# A minibinder for a Rhizobium cobalamin biosynthesis protein

The target, a cobalamin biosynthesis protein from an unclassified Rhizobium (possibly a single domain of it): MAARLWLGFGLSEAAAAGDAVDAIAELFSELGLTPADLAGVGTIDRRADHPAVGRVETLFGRPVMLFSAERLERETPRLKKPSETIFRLMGCHGVAEAAALALAGEGAELLVEKRLMRRVTLALARSFD

The starting binder, 63 residues long: MSAEEDLRRVLEKHAPSPLIRRAFEREPGTLSGFSEEEVREIDAAFSEIDGAVTRAEDERAAQ

In silico complex, binder last:
């Protein structure tokens, strides 16, 4: 099977409902990607009720995968941009990169490191099977 | 060079409010003891601080 792409995102509580889909659209325009190119998308479970999450689910036509801070913290050795500030806020050293890597599995690589866009952080991981 | 050094510099420059300082001193991953309004303020401030630290890291890497 070919390479698969996995998107992770983080957002502040103050993010607007459209901020995540707008940030994703900008990133995908830069990379020449569409929602159909992704195998999955994820974020931290603490944001599950944020309206931006529902918008992302609509964009991809699939559920956003939700991860606990404890699960995301297991990815910390693989993070490129770990954050002490996020650790104090959330209990894990990163959300966007960690969610992308958790989705992609062991041996995956970050294709796009944590990028801040529109009060949203984005990261993209690639897995090979 | 470290994210801790970048954070220290950002905090010194931003001179965070007493509320934000209290939030930094608590156990990681919990905001118990704060009101809903305070939690929103802490979340926003931490997001701004994280953005500032991330930009500092990116600037160093580009040199």
């Amino acid at each position: 099977m070919a390479a698969r792409l996995w998107l992770g995102f983080g957002l502040s509580e103050a993010a607007a409902a459209g901020d995540a889909v707008d940030a994703i659209a900008e990133l995908f325009s830069e990379l020449g990607l569409t929602p159909a190119d992704l195998a999955g998308v994820g974020t931290i479970d603490r944001r599950a009720d944020h309206p931006a999450v529902g918008r992302v689910e609509t964009l991809f036509g699939r559920p956003v995968m939700l991860f606990s801070a404890e699960r995301l913290e297991r990815e910390t050795p693989r993070l490129k941009k770990p954050s002490e500030t996020i650790f104090r806020l959330m209990g894990c050293h990163g959300v966007a990169e960690a969610a992308a890597l958790a989705l992609a599995g062991e041996g995956a690589e970050l294709l796009v490191e944590k990028r801040l866009m529109r009060r949203v952080t984005l990261a993209l991981a690639r897995s090979f099977d | 060079m470290s994210a801790e050094e970048d954070l220290r510099r950002v905090l010194e420059k931003h001179a965070p409010s007493p509320l934000i300082r209290r939030a930094f001193e608590r156990e990681p991953g919990t905001l118990s003891g704060f009101s809903e309004e305070e939690v929103r303020e802490i979340d926003a401030a931490f997001s701004e601080i994280d953005g500032a630290v991330t930009r500092a890291e990116d600037e160093r890497a580009a040199q």

The site centers on a short target helix running from Glu84 to Met90. Around it lie the target's loop residues Ser12, Glu13, Arg47, Lys81, Ser83 and Lys114, and its strand residue Leu116. The binder meets this surface mainly with its third helix, its second helix and the loop that follows the second.

All structures and binding effects described here come from computation, and none has been measured in a laboratory. Each mutant is made from, and compared with, the parent sequence, meaning the best design up to that point.

## The face of the target helix

The mutant p.Ile49Met ranks lower than the parent sequence. Ile49, on the binder's third helix, rests against target Thr85, whereas methionine only grazes it. A compact, branched side chain probably fits there better than a long, flexible one. Binder Ser47 gains a contact with target Ser12, but the parent sequence is kept.

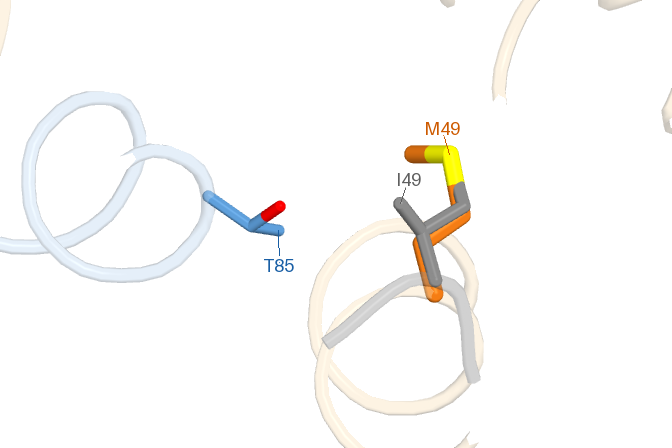
The change p.Ile49Met beside target Thr85, with the old side chain in gray, the new one in orange and the target residue in blue. In every panel, a dashed line is a polar contact in that particular model; the discussion ignores those that don't recur across predictions.

With p.Phe46Asp, the binder is predicted to bind far more weakly. Phe46, a turn earlier on the same helix, lies against target Thr85, Arg88 and Leu89, and the mutant cannot be placed reliably on the target. Aspartate removes a broad nonpolar surface and introduces a charge that is costly to bury, either of which could account for the loss.

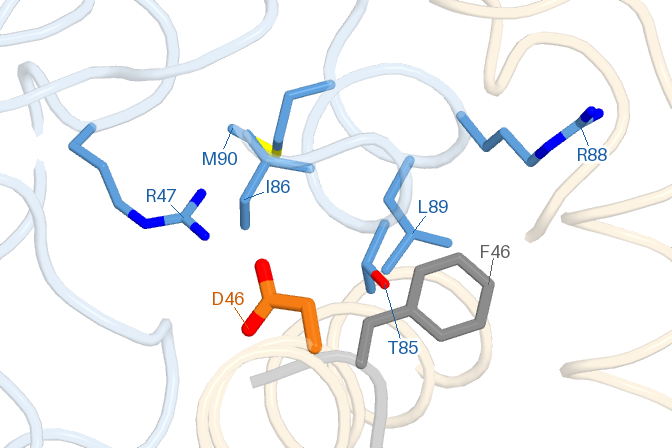
The change p.Phe46Asp among target residues including Thr85, Arg88 and Leu89.

The pair p.Phe24Glu and p.Asp50Gln is computed to be strongly unfavorable, and leaves the binding geometry uncertain. In the parent sequence, Phe24 on the second helix leans on target Arg88 and hydrogen-bonds to it through the backbone. Binder Asp50 hydrogen-bonds to target Ser83, touches Thr85 and Ile86, and forms a salt bridge with Lys114. The mutant gives up both an aromatic ring and the charge needed for that bridge, and the two costs cannot be separated.

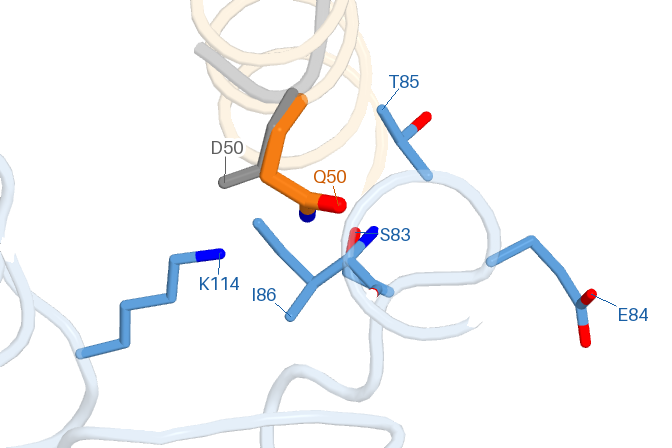
The change p.Asp50Gln, overlaid on the parent pose, near target Ser83, Thr85, Ile86 and Lys114.

Combining p.Ile49Leu with p.Arg55Leu gives a mutant that ranks worse. Leucine at binder position 49 hardly reaches target Thr85, and position 55 loses its faint contact with target Leu116. Since leucine and methionine both loosen the Thr85 contact, isoleucine's branch close to the backbone may matter more than nonpolar character alone, although the second change could also contribute.

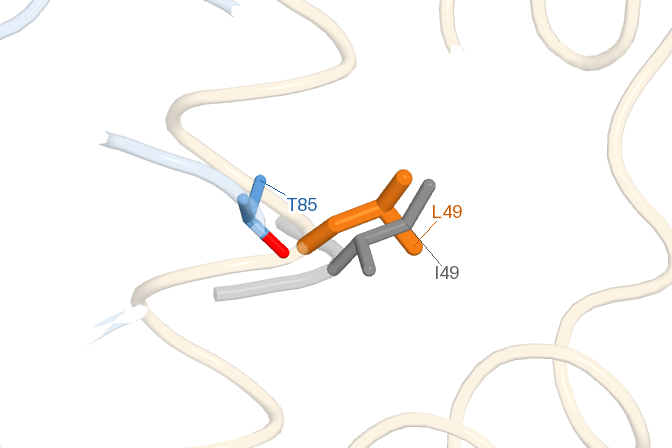
The change p.Ile49Leu next to target Thr85.

## The binder loop and the surrounding helices

A mutant carrying p.Gly29Gln and p.Asp43Tyr ranks far lower, with no dependable placement on the target. In the parent sequence, loop residue Gly29 makes a backbone-to-backbone hydrogen bond with target Arg88. Asp43, on the binder's third helix, forms a salt bridge with target Arg47 and hydrogen-bonds to the backbone of target Glu13, despite that residue's like charge. A side chain at position 29 might obstruct the close approach of the backbones, and tyrosine cannot keep the salt bridge.

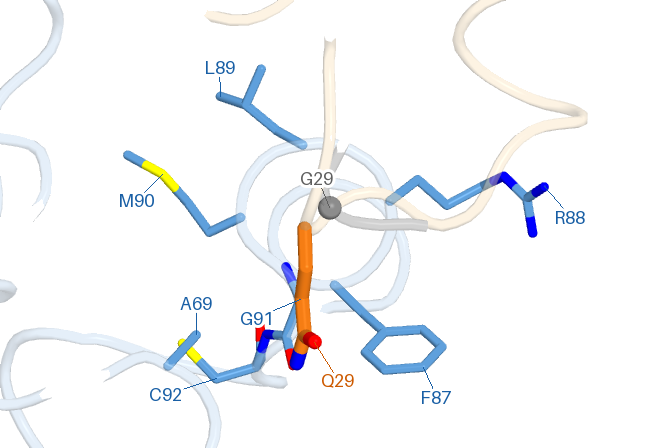
The change p.Gly29Gln, superimposed on the parent pose, with target residues including Phe87, Arg88 and Gly91.

Much weaker binding is predicted for p.Arg26Gln with p.Phe46Tyr, and the modelled complex is too uncertain to interpret. Binder Arg26, in the loop, bonds to target Arg88 through its backbone, which glutamine could in principle still do. Tyrosine retains the ring at position 46 but adds a hydroxyl that may lack room or a partner against the target helix. Neither change is isolated here.

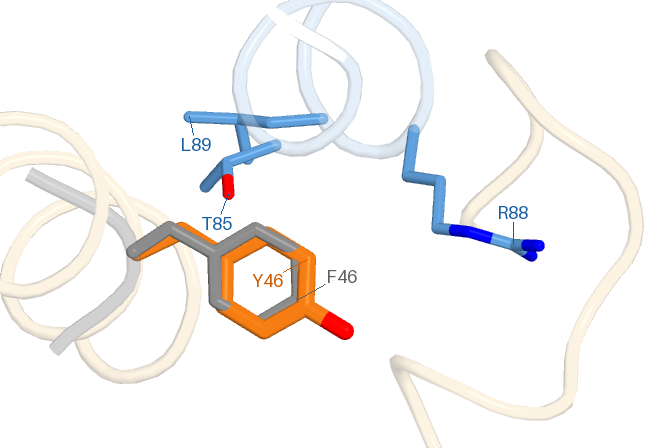
The change p.Phe46Tyr with target Thr85, Arg88 and Leu89.

Together, p.Leu7Ile and p.Glu57Ser are computed to be unfavorable. Position 7, on the binder's first helix, contacts target Glu84 with either side chain. Binder Glu57 brushes target Lys81, while serine has no consistent partner. Losing a negative charge near the lysine may matter, but these small contact differences do not settle the cause.

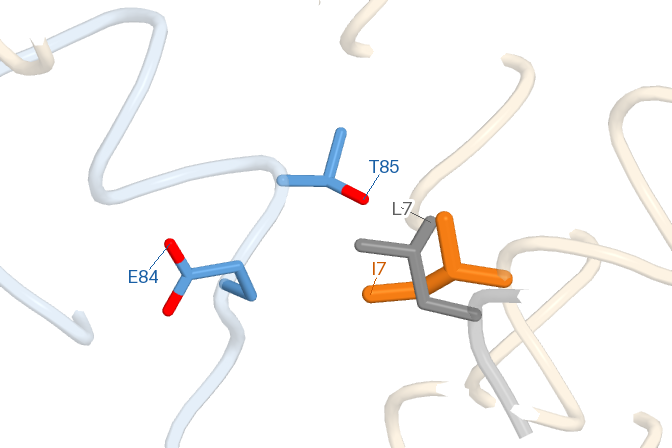
The change p.Leu7Ile near target Glu84 and Thr85.

The double mutant p.Gly29Pro and p.Asp43Glu ranks much worse and has no well-defined bound arrangement. Proline restricts the binder loop and lacks a backbone NH, so it could disrupt the bond to target Arg88. Glutamate keeps the charge at position 43, but its extra length may prevent it from engaging target Arg47 and the Glu13 backbone at once.

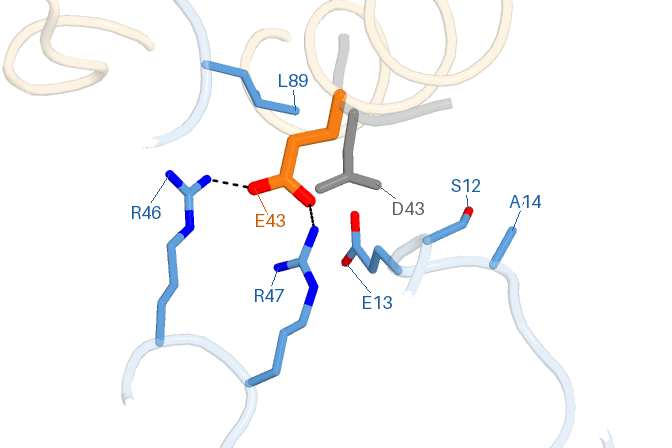
The change p.Asp43Glu with target residues including Ser12, Glu13 and Arg47.

Introducing p.Phe46Leu and p.Ile49Pro is predicted to weaken binding greatly, and no trustworthy complex emerges. Both original side chains cover target Thr85. Leucine offers less surface than phenylalanine, and proline is likely to distort the binder's third helix, so this mutant says little about leucine alone.

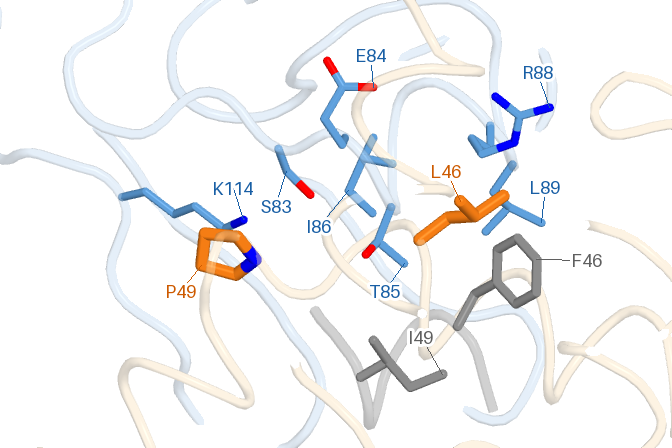
The changes p.Phe46Leu and p.Ile49Pro, overlaid on the parent pose, near target Thr85, Arg88 and Leu89.

## Around target Arg88 and Arg47

The mutant p.Phe24Trp is predicted to bind much more tightly and becomes the parent sequence. Phenylalanine at this second-helix position contacts target Arg88, whereas tryptophan lies against both Arg88 and Thr85. The earlier backbone hydrogen bond from position 24 is no longer seen. The larger indole ring apparently more than compensates by spanning two residues on successive turns of the target helix.

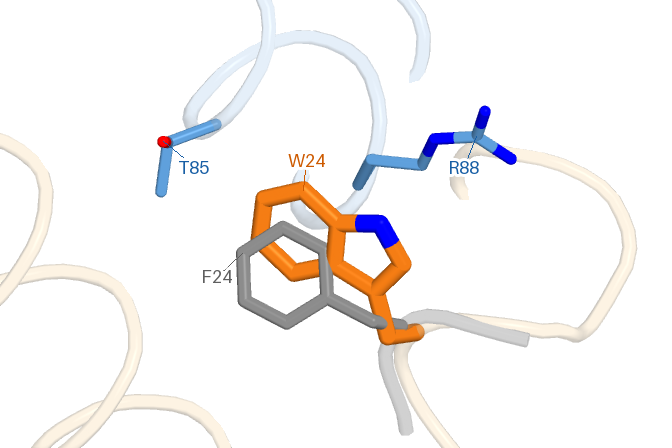
The change p.Phe24Trp with target Thr85 and Arg88.

Against this new parent sequence, p.Asp43Tyr with p.Ile49Gln ranks far lower, and the binder's position becomes unreliable. Tyrosine again removes the charge that pairs with target Arg47, while glutamine puts a polar amide where isoleucine covers target Thr85. Either could be responsible.

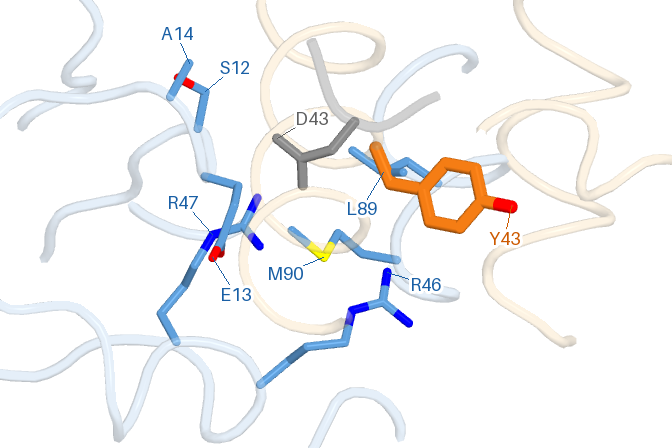
The change p.Asp43Tyr, laid over the parent pose, near target Glu13, Arg47 and Leu89.

On its own, p.Asp43Ala is computed to be highly unfavorable. The salt bridge to target Arg47 and the hydrogen bond to the target Glu13 backbone both disappear. Alanine only skims target Glu13 and Leu89, and the binder shifts on the site. This single change suggests that the carboxylate helps hold the third helix in register.

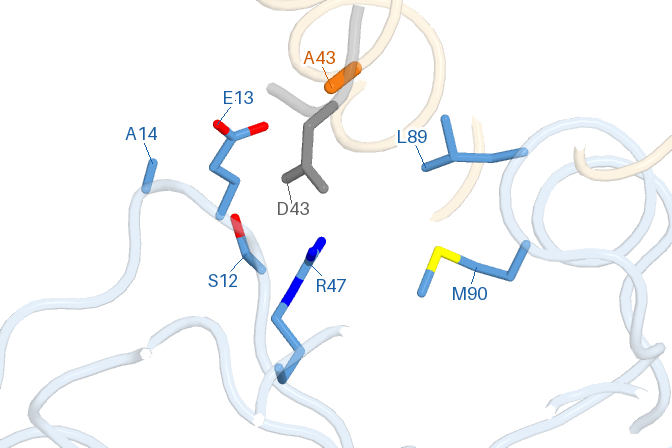
The change p.Asp43Ala among target residues including Glu13, Arg47 and Leu89.

## The edge at target Ser12 and Leu116

The combination of p.Trp24Leu and p.Ser47Phe ranks far worse. Binder Leu24 loses target Thr85 and keeps only a marginal contact with Arg88. On the third helix, where serine scarcely meets target Ser12 and Leu89, Phe47 spreads across target Leu11, Ser12, Leu116, Arg119, Val120 and Thr121. Binder Glu48 also gains a salt bridge to target Arg119. More contact therefore need not mean a better design: losing the indole may outweigh these gains, or the new ring may itself fit poorly.

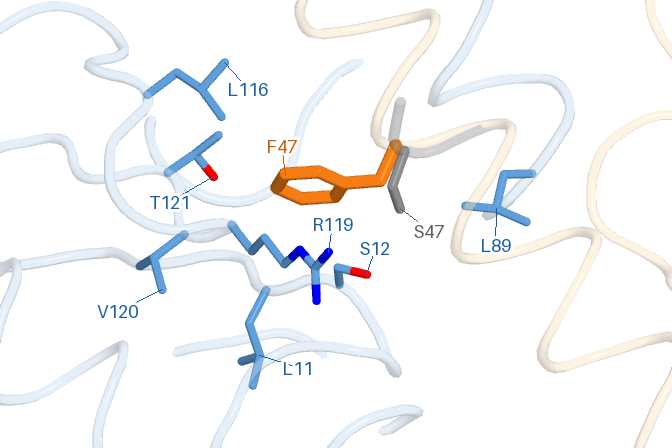
The change p.Ser47Phe with target residues including Leu11, Ser12, Leu116 and Arg119.

The combination of p.Ser47Thr and p.Gly51Ala ranks higher, and both changes join Trp24 in the parent sequence. Each adds a methyl group that firms up a glancing contact, binder Thr47 with target Ser12 and binder Ala51 with target Leu116. These additions plausibly fill small gaps, and alanine also favors a helix more than glycine does. The credit belongs to the pair, since neither is tested alone.

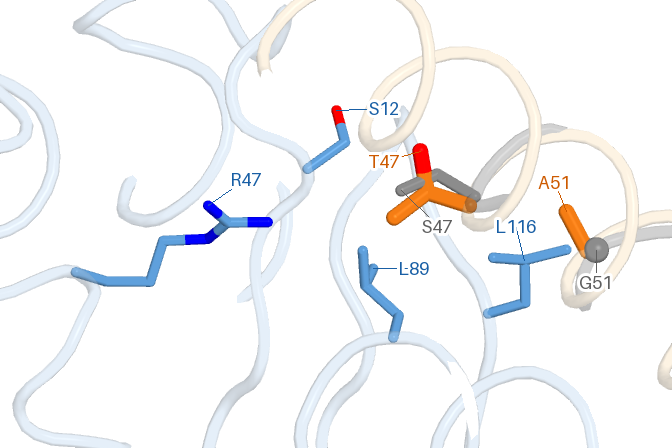
The changes p.Ser47Thr and p.Gly51Ala with target Ser12, Arg47, Leu89 and Leu116.

## The target lysines and Phe87

With p.Asp50Thr and p.Asp58Asn, predicted binding is far weaker and no clear binding mode remains. These third-helix aspartates form salt bridges with target Lys114 and Lys81, respectively. Both replacements are polar but neutral, which suggests that hydrogen-bonding ability cannot stand in for charge at one or both positions.

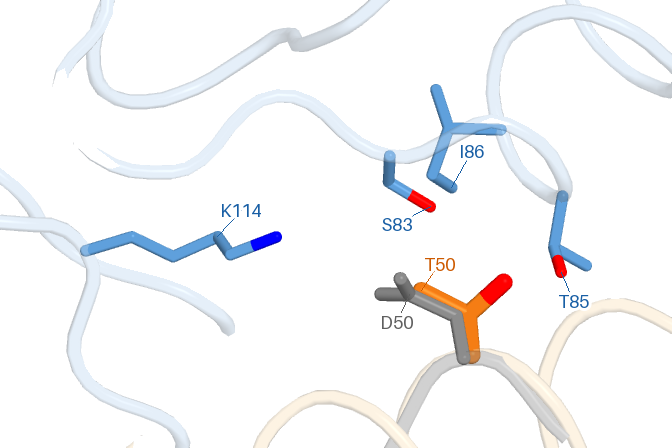
The change p.Asp50Thr near target Ser83, Thr85, Ile86 and Lys114.

The loop mutant p.Pro28Tyr ranks much lower. Binder Pro28 nestles against target Phe87 and Arg88, and with tyrosine the complex can no longer be modelled with confidence. The larger ring may not fit, or the loop may depend on proline to hold its shape.

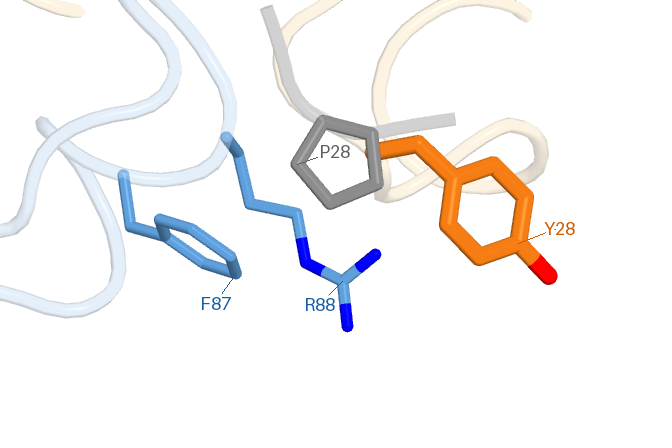
The change p.Pro28Tyr, superimposed on the parent pose, beside target Phe87 and Arg88.

At the same position, p.Pro28Ile is computed to be strongly unfavorable. Isoleucine finds no lasting contact, the binder moves, and the backbone hydrogen bond between binder Gly29 and target Arg88 is lost. As neither an aromatic nor an aliphatic replacement serves, proline probably contributes through its compact ring and restricted backbone, positioning its neighbor as well as itself.

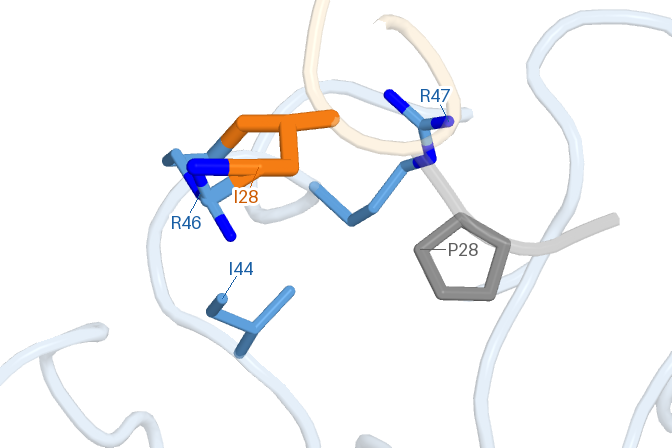
The change p.Pro28Ile, with the parent binder laid onto the new pose, near target Ile44, Arg46 and Arg47.

A mutant with p.Ile42Leu and p.Thr54Ile is predicted to bind more weakly, so the parent sequence stands. Binder position 42 stays in slight contact with target Leu89. Farther along the third helix, Thr54 hydrogen-bonds to target Lys114, and isoleucine trades that bond for packing against Lys114 and Leu116. The lost hydroxyl is the likelier cause, though the pairing leaves this unproven.

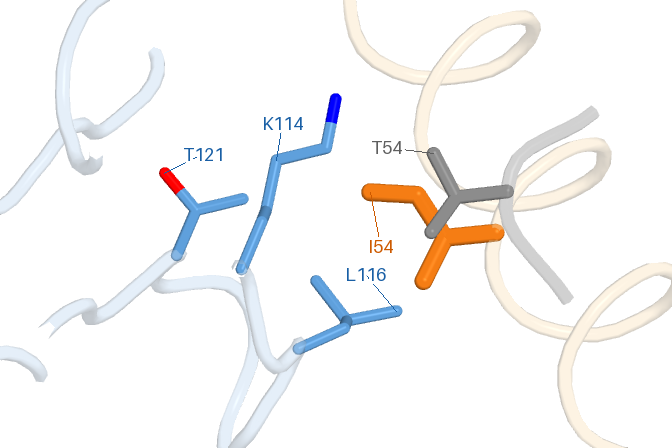
The change p.Thr54Ile with target Lys114, Leu116 and Thr121.

## The interface as a whole

The best design carries p.Phe24Trp, p.Ser47Thr and p.Gly51Ala. It ranks far higher than the starting binder, and its interface is predicted with confidence.

Its sequence: MSAEEDLRRVLEKHAPSPLIRRAWEREPGTLSGFSEEEVREIDAAFTEIDAAVTRAEDERAAQ

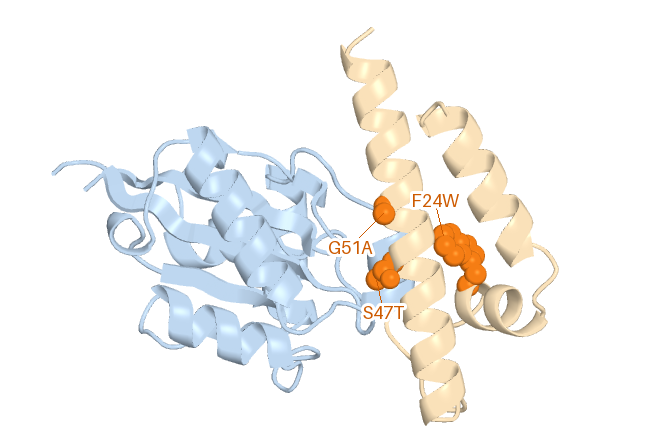
The whole complex, with the target in pale blue, the binder in pale orange and the side chains of p.Phe24Trp, p.Ser47Thr and p.Gly51Ala as orange spheres.

The predictions favor a binder that covers target Thr85, Arg88 and Leu89 with closely fitted nonpolar side chains: tryptophan at position 24, phenylalanine at 46 and isoleucine at 49. In the binder loop they favor Pro28 against target Phe87 and Arg88, followed by Gly29 for the backbone hydrogen bond. At the edge, the small side chains of binder Thr47 and Ala51 together suit target Ser12 and Leu116.

Around this core, the favored binder answers the target's positive charges, with Asp43, Asp50 and Asp58 paired to target Arg47, Lys114 and Lys81, and with Thr54 offering Lys114 a hydroxyl. The single changes argue against replacing Pro28, removing the carboxylate at 43, placing an acid at 46 or using methionine at 49. The paired changes add less certain warnings against losing the ring at 24, replacing Gly29 and neutralizing the aspartates that face the target's lysines.